A phenylalanine near the start of the target chain lies where a strand and a helix of the binder both meet the surface. The target is a type 11 methyltransferase from Paenibacillus, possibly a single domain of it, and the binder is an 83-residue minibinder.

Target sequence: MYFTCFSDRDFNNGVGRKVEEGTYEYKKGKYAHFFTEKNLIEHFNDLNILETGSIKEYLTHAEKQQEYELRYIIVQNIG

Starting binder: QKLKNRFRIVIPLTIEKLKDSSGKTYYVYRFDLYVYDKNTKDPPDRPVARHIVLSNSPYSKKELKKVFKKYKKYFRKSFKFLQ

This is the structural model for those sequences.
Amino acid sequence: MYFTCFSDRDFNNGVGRKVEEGTYEYKKGKYAHFFTEKNLIEHFNDLNILETGSIKEYLTHAEKQQEYELRYIIVQNIG
Amino acid sequence: QKLKNRFRIVIPLTIEKLKDSSGKTYYVYRFDLYVYDKNTKDPPDRPVARHIVLSNSPYSKKELKKVFKKYKKYFRKSFKFLQ
């Protein structure tokens, strides 16, 4: 299984209103949790973790290019 | 919970049928997470999290329901204030 999420290194981390540890309203009415590597590993601590890493992604939205930094994790079921 | 009623959590599913390098068919199930205020009219520009699952065969309705429930659990762990 492959999971991607916003990284704590993403430019949007900490920019907006904080609603809980690591979670922000990073755009008007939009919410995300910004994962540290430790947070991501703990998030899937009930599964077998094969790999973690980071990805930069560039998307065009409303004629503007937006950069996102993501974390990924690859996991498998135990047993 | 009060805050949970103010927010919209949307988990669209995309299914792709692909072939590997040896020509064998496999299926990609993609669950995208969007979390936004019920008063927000702007479409999300990108999901804030994504699960991708590979399978050699298509899931039955029952199997798909189990997979969705499992990944909904992990999505909910990301947003404790919504629980």

That phenylalanine is target F3. The binder's fourth strand pairs with the backbone on either side of it, its helix runs past target H43 and F44, and its loops reach toward target E57 and E20. All structures and binding effects here are computed estimates, still to be confirmed by experiment.

## Design 1: H51I

Binder H51, on the fourth strand, rests against target M1, F3 and F44. Replacing it with isoleucine is predicted to be helpful, and this becomes the best design so far. I51 keeps target M1 and F3 but gives up F44. A nonpolar, beta-branched side chain probably suits both the strand and this greasy patch better than a polar imidazole.

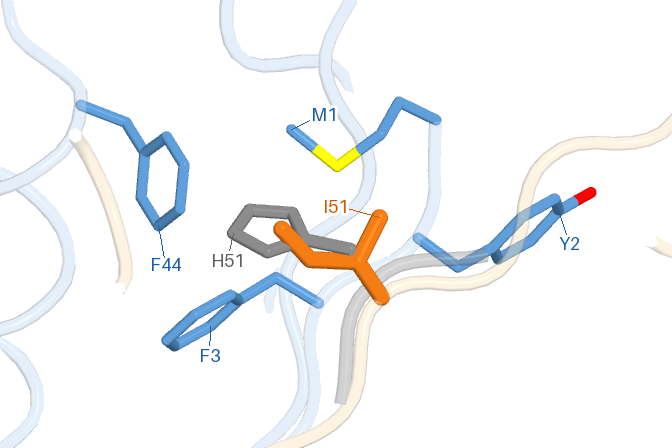
H51I, with the old side chain in gray, the new one in orange, and target M1, Y2, F3 and F44 in blue. Each close-up shows one of several predicted models, with close polar atoms joined by dashes; the description keeps to bonds found in a majority of the models.

## Design 2: K77Q

On the binder helix, K77 lies along target H43 and hydrogen-bonds to its backbone. Glutamine is predicted to be harmless but no improvement, so lysine stays. Q77 only grazes target H43, which suggests that the lysine's contact contributes little.

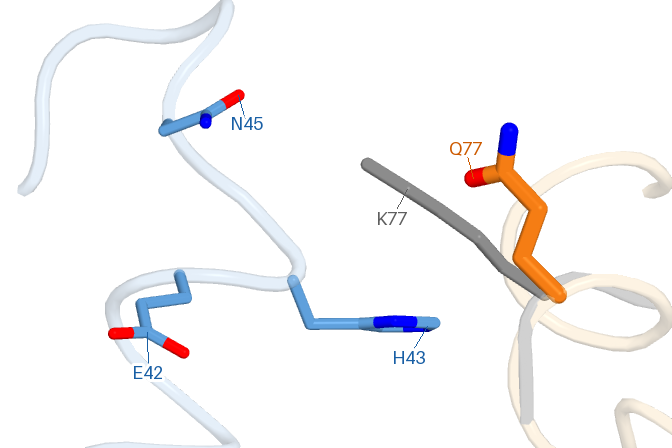
K77Q beside target E42, H43 and N45.

## Design 3: P44F and K70L

Binder loop residue P44 touches target K30, while K70 on the helix hydrogen-bonds to target N77. Together the mutations are predicted to be helpful, and both are carried forward. F44 of the binder finds no lasting partner, L70 meets target I78, and binder D45 gains a salt bridge to target K30. The benefit could come from the new nonpolar contact or from an adjusted loop; neither mutation is tested alone.

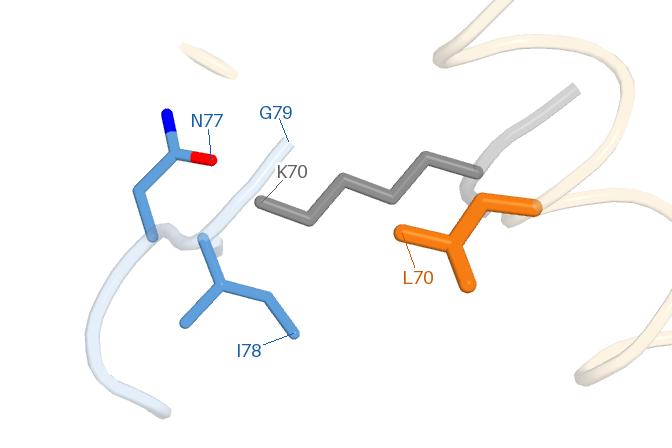
K70L near target N77, I78 and G79.

## Design 4: K80L

Binder K80, in the C-terminal loop, uses its backbone to hydrogen-bond with target E20. The change to leucine is predicted to be neutral and is not kept. L80 retains the bond and also leans on target E20. A backbone interaction plausibly depends little on which of these side chains is attached.

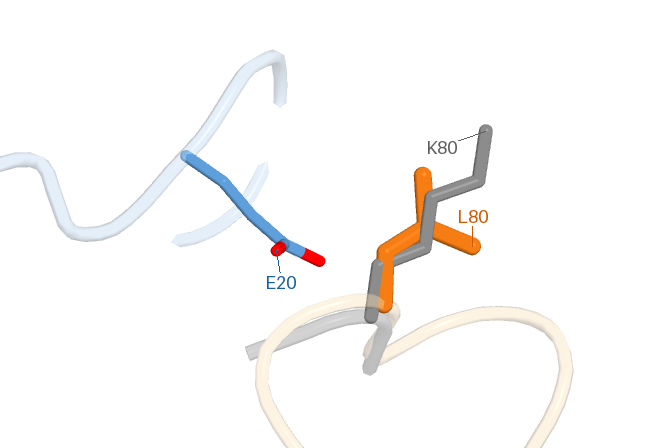
K80L next to target E20.

## Design 5: V48A

V48, on the binder's fourth strand, sits among target F6, Y26 and A32. Trimming it to alanine is predicted to be harmless, with no gain, and valine remains. A48 reaches only target A32, so the valine's contacts with the aromatic rings appear dispensable.

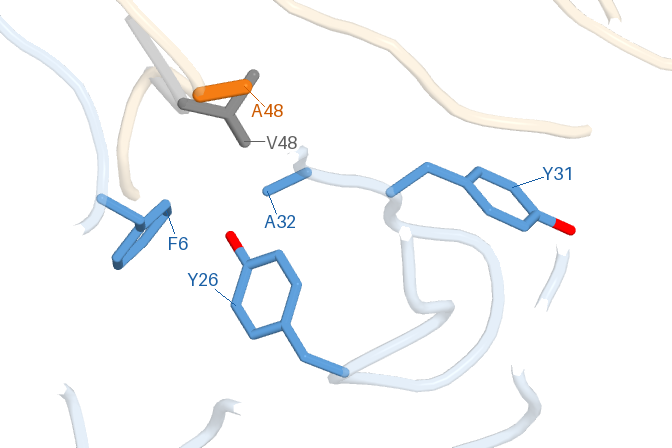
V48A among target F6, Y26, Y31 and A32.

## Design 6: K41P and R46K

In the loop before the fourth strand, binder K41 brushes target K28. Binder R46 lies across target F6, L59, Y68 and L70, with a salt bridge to E57 and a backbone hydrogen bond to K30. The pair of mutations is predicted to be helpful and joins the best design so far.

P41 settles against target K28, and K46 keeps the arginine's partners apart from target L70. Proline may stiffen the loop, and lysine may fit more easily while preserving the charge, but the credit cannot be divided.

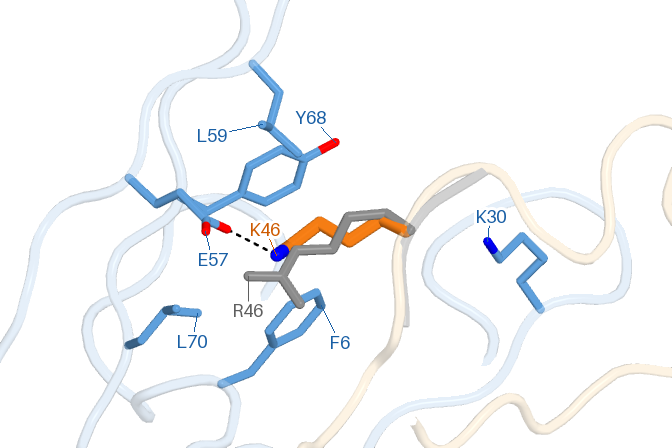
R46K with target F6, K30, E57, L59, Y68 and L70.

## Design 7: L3D and F81R

Binder L3 and F81, near opposite ends of the chain, both touch target V19, and F81 also contacts target E20 and Y31. Putting charges at both positions is predicted to be harmful, and the mutations are dropped. D3 has no stable contact. R81 stays with target V19 and E20, but both it and binder F7 lose target Y31. A small hydrophobic cluster seems to come apart, through either mutation or both.

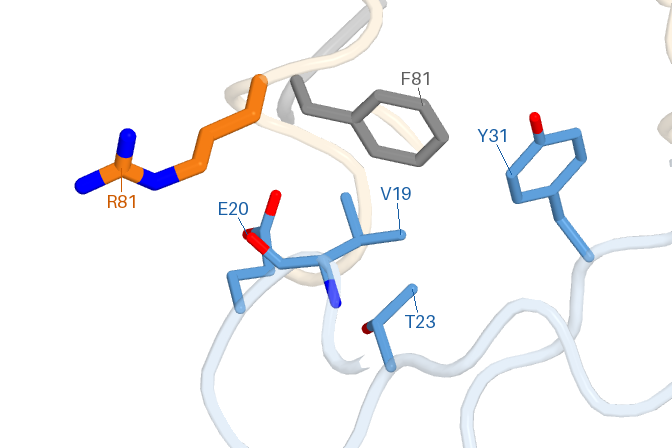
F81R beside target V19, E20, T23 and Y31.

## Design 8: Y71A

Y71 on the binder helix rests against target M1. Alanine here is predicted to be harmful, so tyrosine is retained. A71 no longer holds any target residue, and contacts shift around binder T40 and P41. The likely cost is lost cover over the target's methionine.

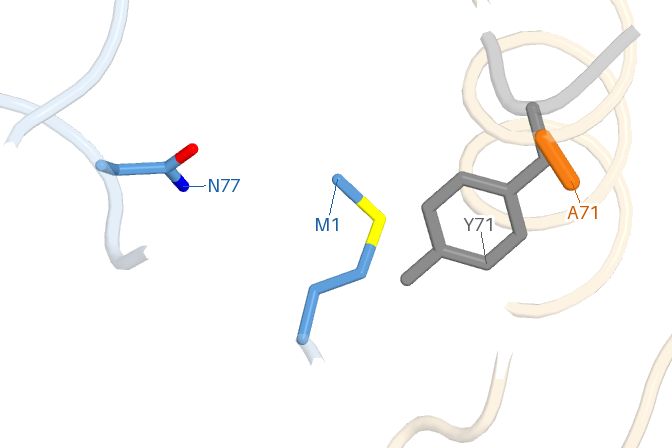
Y71A near target M1 and N77.

## Design 9: Y71F

This mutation takes only the hydroxyl from binder Y71, the neighbor of target M1. It is predicted to be harmful and is set aside. The F71 ring contacts target F3 in place of M1. An aromatic ring alone is apparently insufficient, and the hydroxyl may help position it, although no hydrogen bond to the target accounts for that.

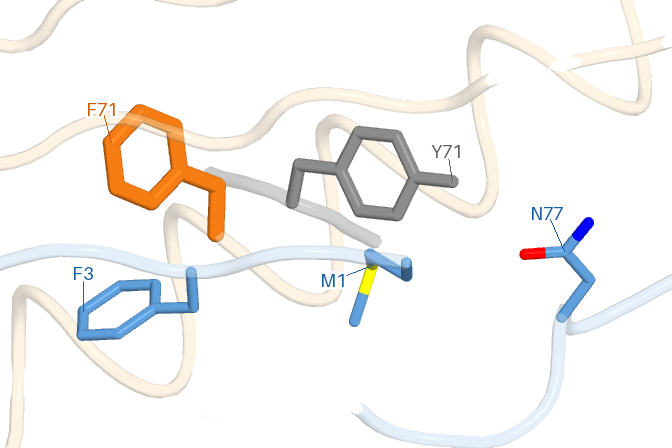
Y71F with target M1, F3 and N77.

## Design 10: K46R and V48P

Binder K46 pairs with target E57 and lies over F6, L59 and Y68, while binder V48 touches target Y26 and A32. Against the best design so far, the combination is predicted to be harmful. R46 keeps the salt bridge and adds target T4 and L70; P48 trades target Y26 for F6. Farther away, binder S78 loses its hydrogen bond to target H43, and binder F81 loses target Y31.

Since alanine is tolerated at position 48, proline's restricted backbone may be straining the strand. The return to arginine could also contribute.

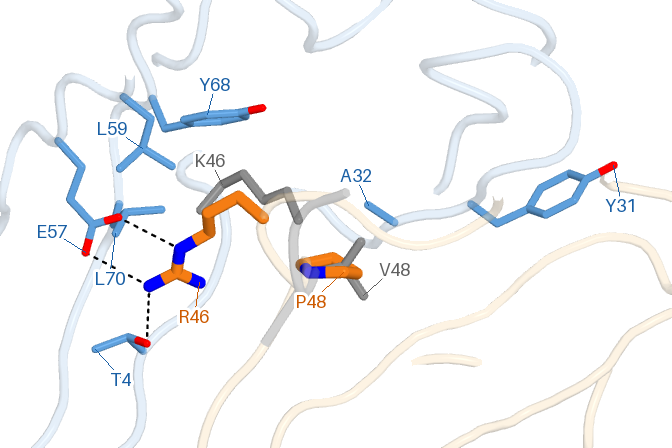
K46R and V48P among target T4, Y31, A32, E57, L59, Y68 and L70.

## Design 11: I52T and K77F

Binder I52 meets target Y2 through both backbone pairing and packing, and binder K77 hydrogen-bonds to the backbone of target H43. These mutations are predicted to be harmful together, and neither is kept. T52 preserves the contacts with target Y2, while F77 only skims H43. Glutamine at 77 gives up the same bond without penalty, so the cost more likely lies in threonine's smaller nonpolar surface or in a poorly accommodated phenylalanine.

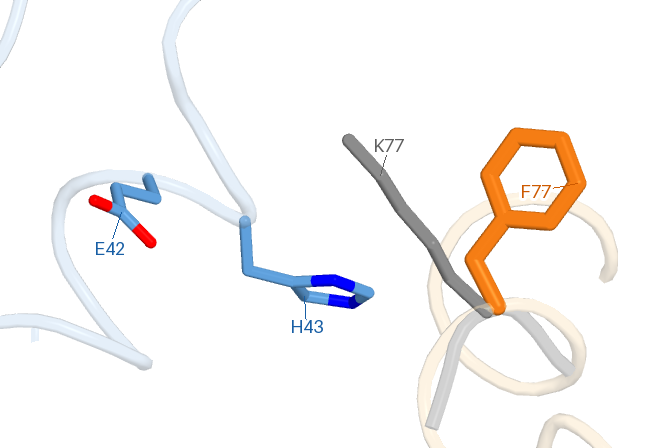
K77F next to target E42 and H43.

## Design 12: R50M and I52Y

Binder R50 and I52 pair backbone to backbone with target T4 and Y2, respectively. The double mutation is predicted to be harmful, leaving the best design so far unchanged. M50 and Y52 maintain the pairing, and the only loss is the hydrogen bond from binder S78 to target H43. The local contacts do not explain the result.

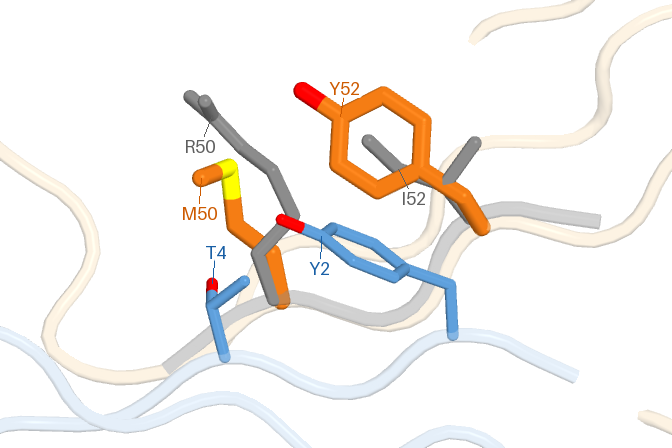
R50M and I52Y alongside target Y2 and T4.

## Design 13: L3F and K46I

Binder L3 touches target V19, and binder K46 makes its salt bridge to target E57. Phenylalanine and isoleucine in their places are predicted to be harmful and are discarded. Binder F3 finds no regular partner. I46 still covers target F6, L59 and Y68, but lacks the salt bridge and the backbone bond to target K30. The missing charge is a plausible cause, though losing target V19 may matter too.

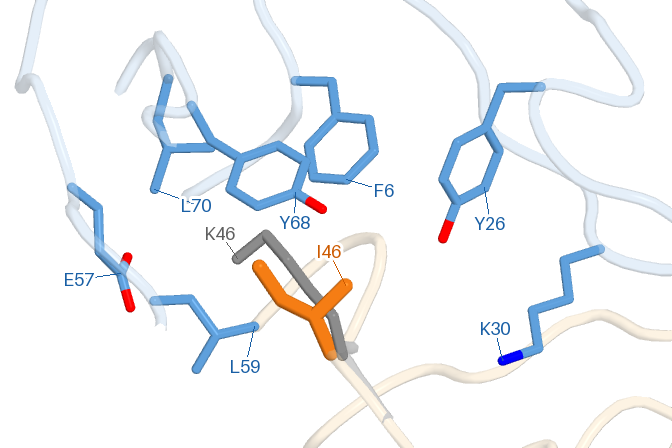
K46I with target F6, Y26, K30, E57, L59, Y68 and L70.

## Design 14: F75H and F81Y

On the binder helix, F75 contacts target F3, while binder F81 lies against target V19, E20 and Y31. Making both rings more polar is predicted to be harmful, so the phenylalanines stay. H75 still reaches target F3, but Y81 retains only target E20. Either polar group may be a poor match for its nonpolar surroundings.

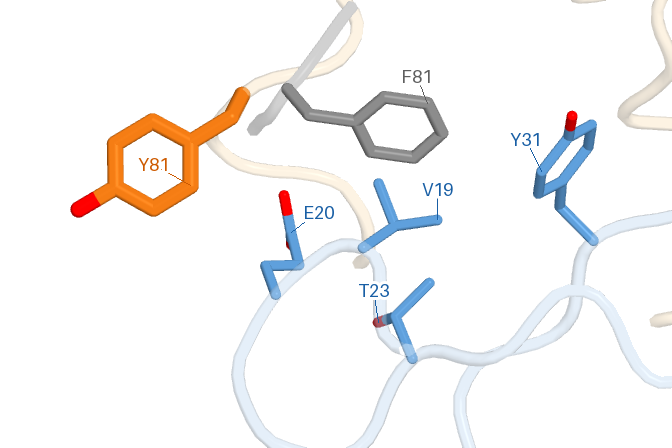
F81Y beside target V19, E20, T23 and Y31.

## Design 15: K46Y and F75S

Here the mutations replace binder K46, the charge partner of target E57, and binder F75, the neighbor of target F3. They are predicted to be harmful and go no further. Y46 keeps the nonpolar contacts but offers target E57 a hydrogen bond in place of a salt bridge. S75 falls away from the target, and binder Y71 loses target M1. Weaker charge pairing and a gap beneath the helix are both reasonable explanations.

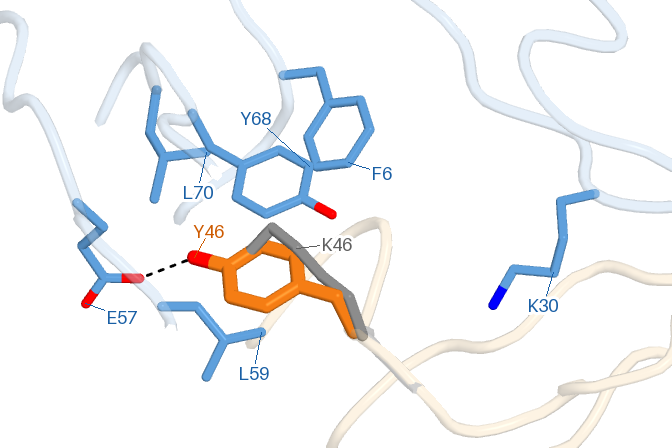
K46Y among target F6, K30, E57, L59, Y68 and L70.

## Design 16: V10S and Y74F

V10, on the binder's first strand, has no persistent target contact. Binder Y74 lies against target F44, D46 and L47, and hydrogen-bonds to D46 and, through its backbone, to H43. This pair is predicted to be harmful and is not adopted. S10 remains off the interface, while F74 shifts to target F3, H43 and F44 without those hydrogen bonds. The hydroxyl may anchor the helix, though serine could also weaken the binder's own sheet.

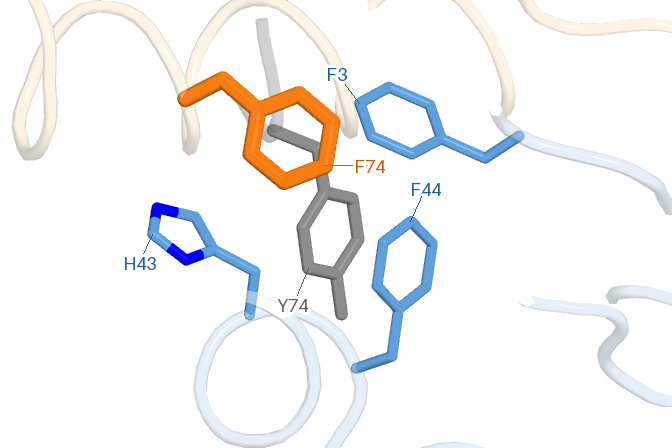
Y74F with target F3, H43 and F44, the old binder laid onto the new pose.

## Design 17: N39D and Y71I

Binder loop residue N39 makes glancing contact with target K28, and binder Y71 rests on target M1. Aspartate and isoleucine together are predicted to be harmful, and both are rejected. D39 still only grazes target K28, forming no salt bridge. I71 scarcely reaches target M1, and binder V53 loses it as well. Reduced contact with that methionine is common to every replacement of Y71 and is the likely cause, although N39D is not tested separately.

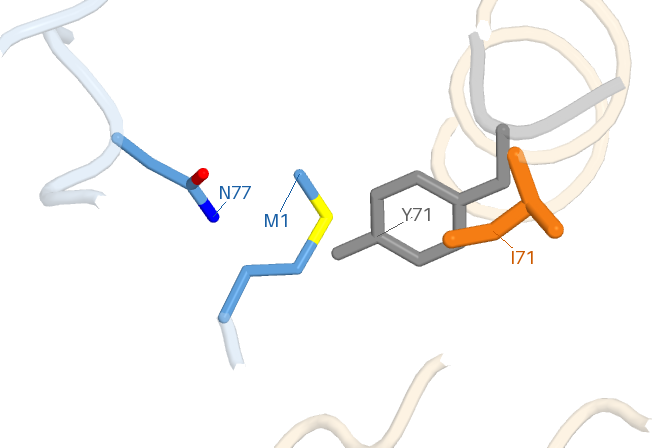
Y71I near target M1 and N77.

## The overall best

Design 6 is the best overall, carrying K41P, P44F, R46K, H51I and K70L. It is predicted to be far better than the starting binder, and its interface is modelled with confidence.

Final binder: QKLKNRFRIVIPLTIEKLKDSSGKTYYVYRFDLYVYDKNTPDPFDKPVARIIVLSNSPYSKKELKKVFKLYKKYFRKSFKFLQ

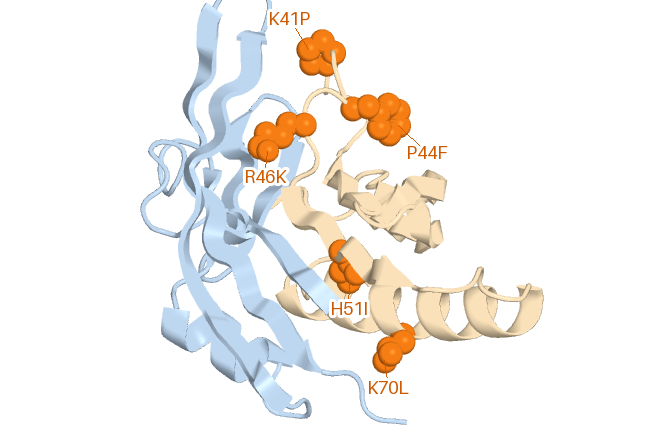
The whole final complex, with the target in pale blue, the binder in pale orange and the side chains that differ from the start as orange spheres.

## What this target wants

The predictions favor a binder strand paired with target Y2 and T4, with nonpolar cover over target M1 and F3. Isoleucine at binder position 51 and tyrosine at 71 have the clearest support, since both are tested by single mutations. Alanine and even phenylalanine at 71 are predicted to be harmful.

Paired mutations give less certain guidance. They favor lysine at binder position 46, whose chain crosses a hydrophobic patch while its charge meets target E57. They also favor keeping binder Y74 for its bond to target D46, binder F75 against target F3, binder I52 against target Y2, and binder L3 and F81 around target V19. Binder P41, F44 and L70 arrive in helpful pairs, but only P41 holds a steady target contact in the final model.

Binder positions 48, 77 and 80 accept alanine, glutamine and leucine, respectively, without predicted gain. The predictions argue against removing the charge at binder position 46, placing polar side chains at 3, 75 or 81, and putting proline into the pairing strand at 48.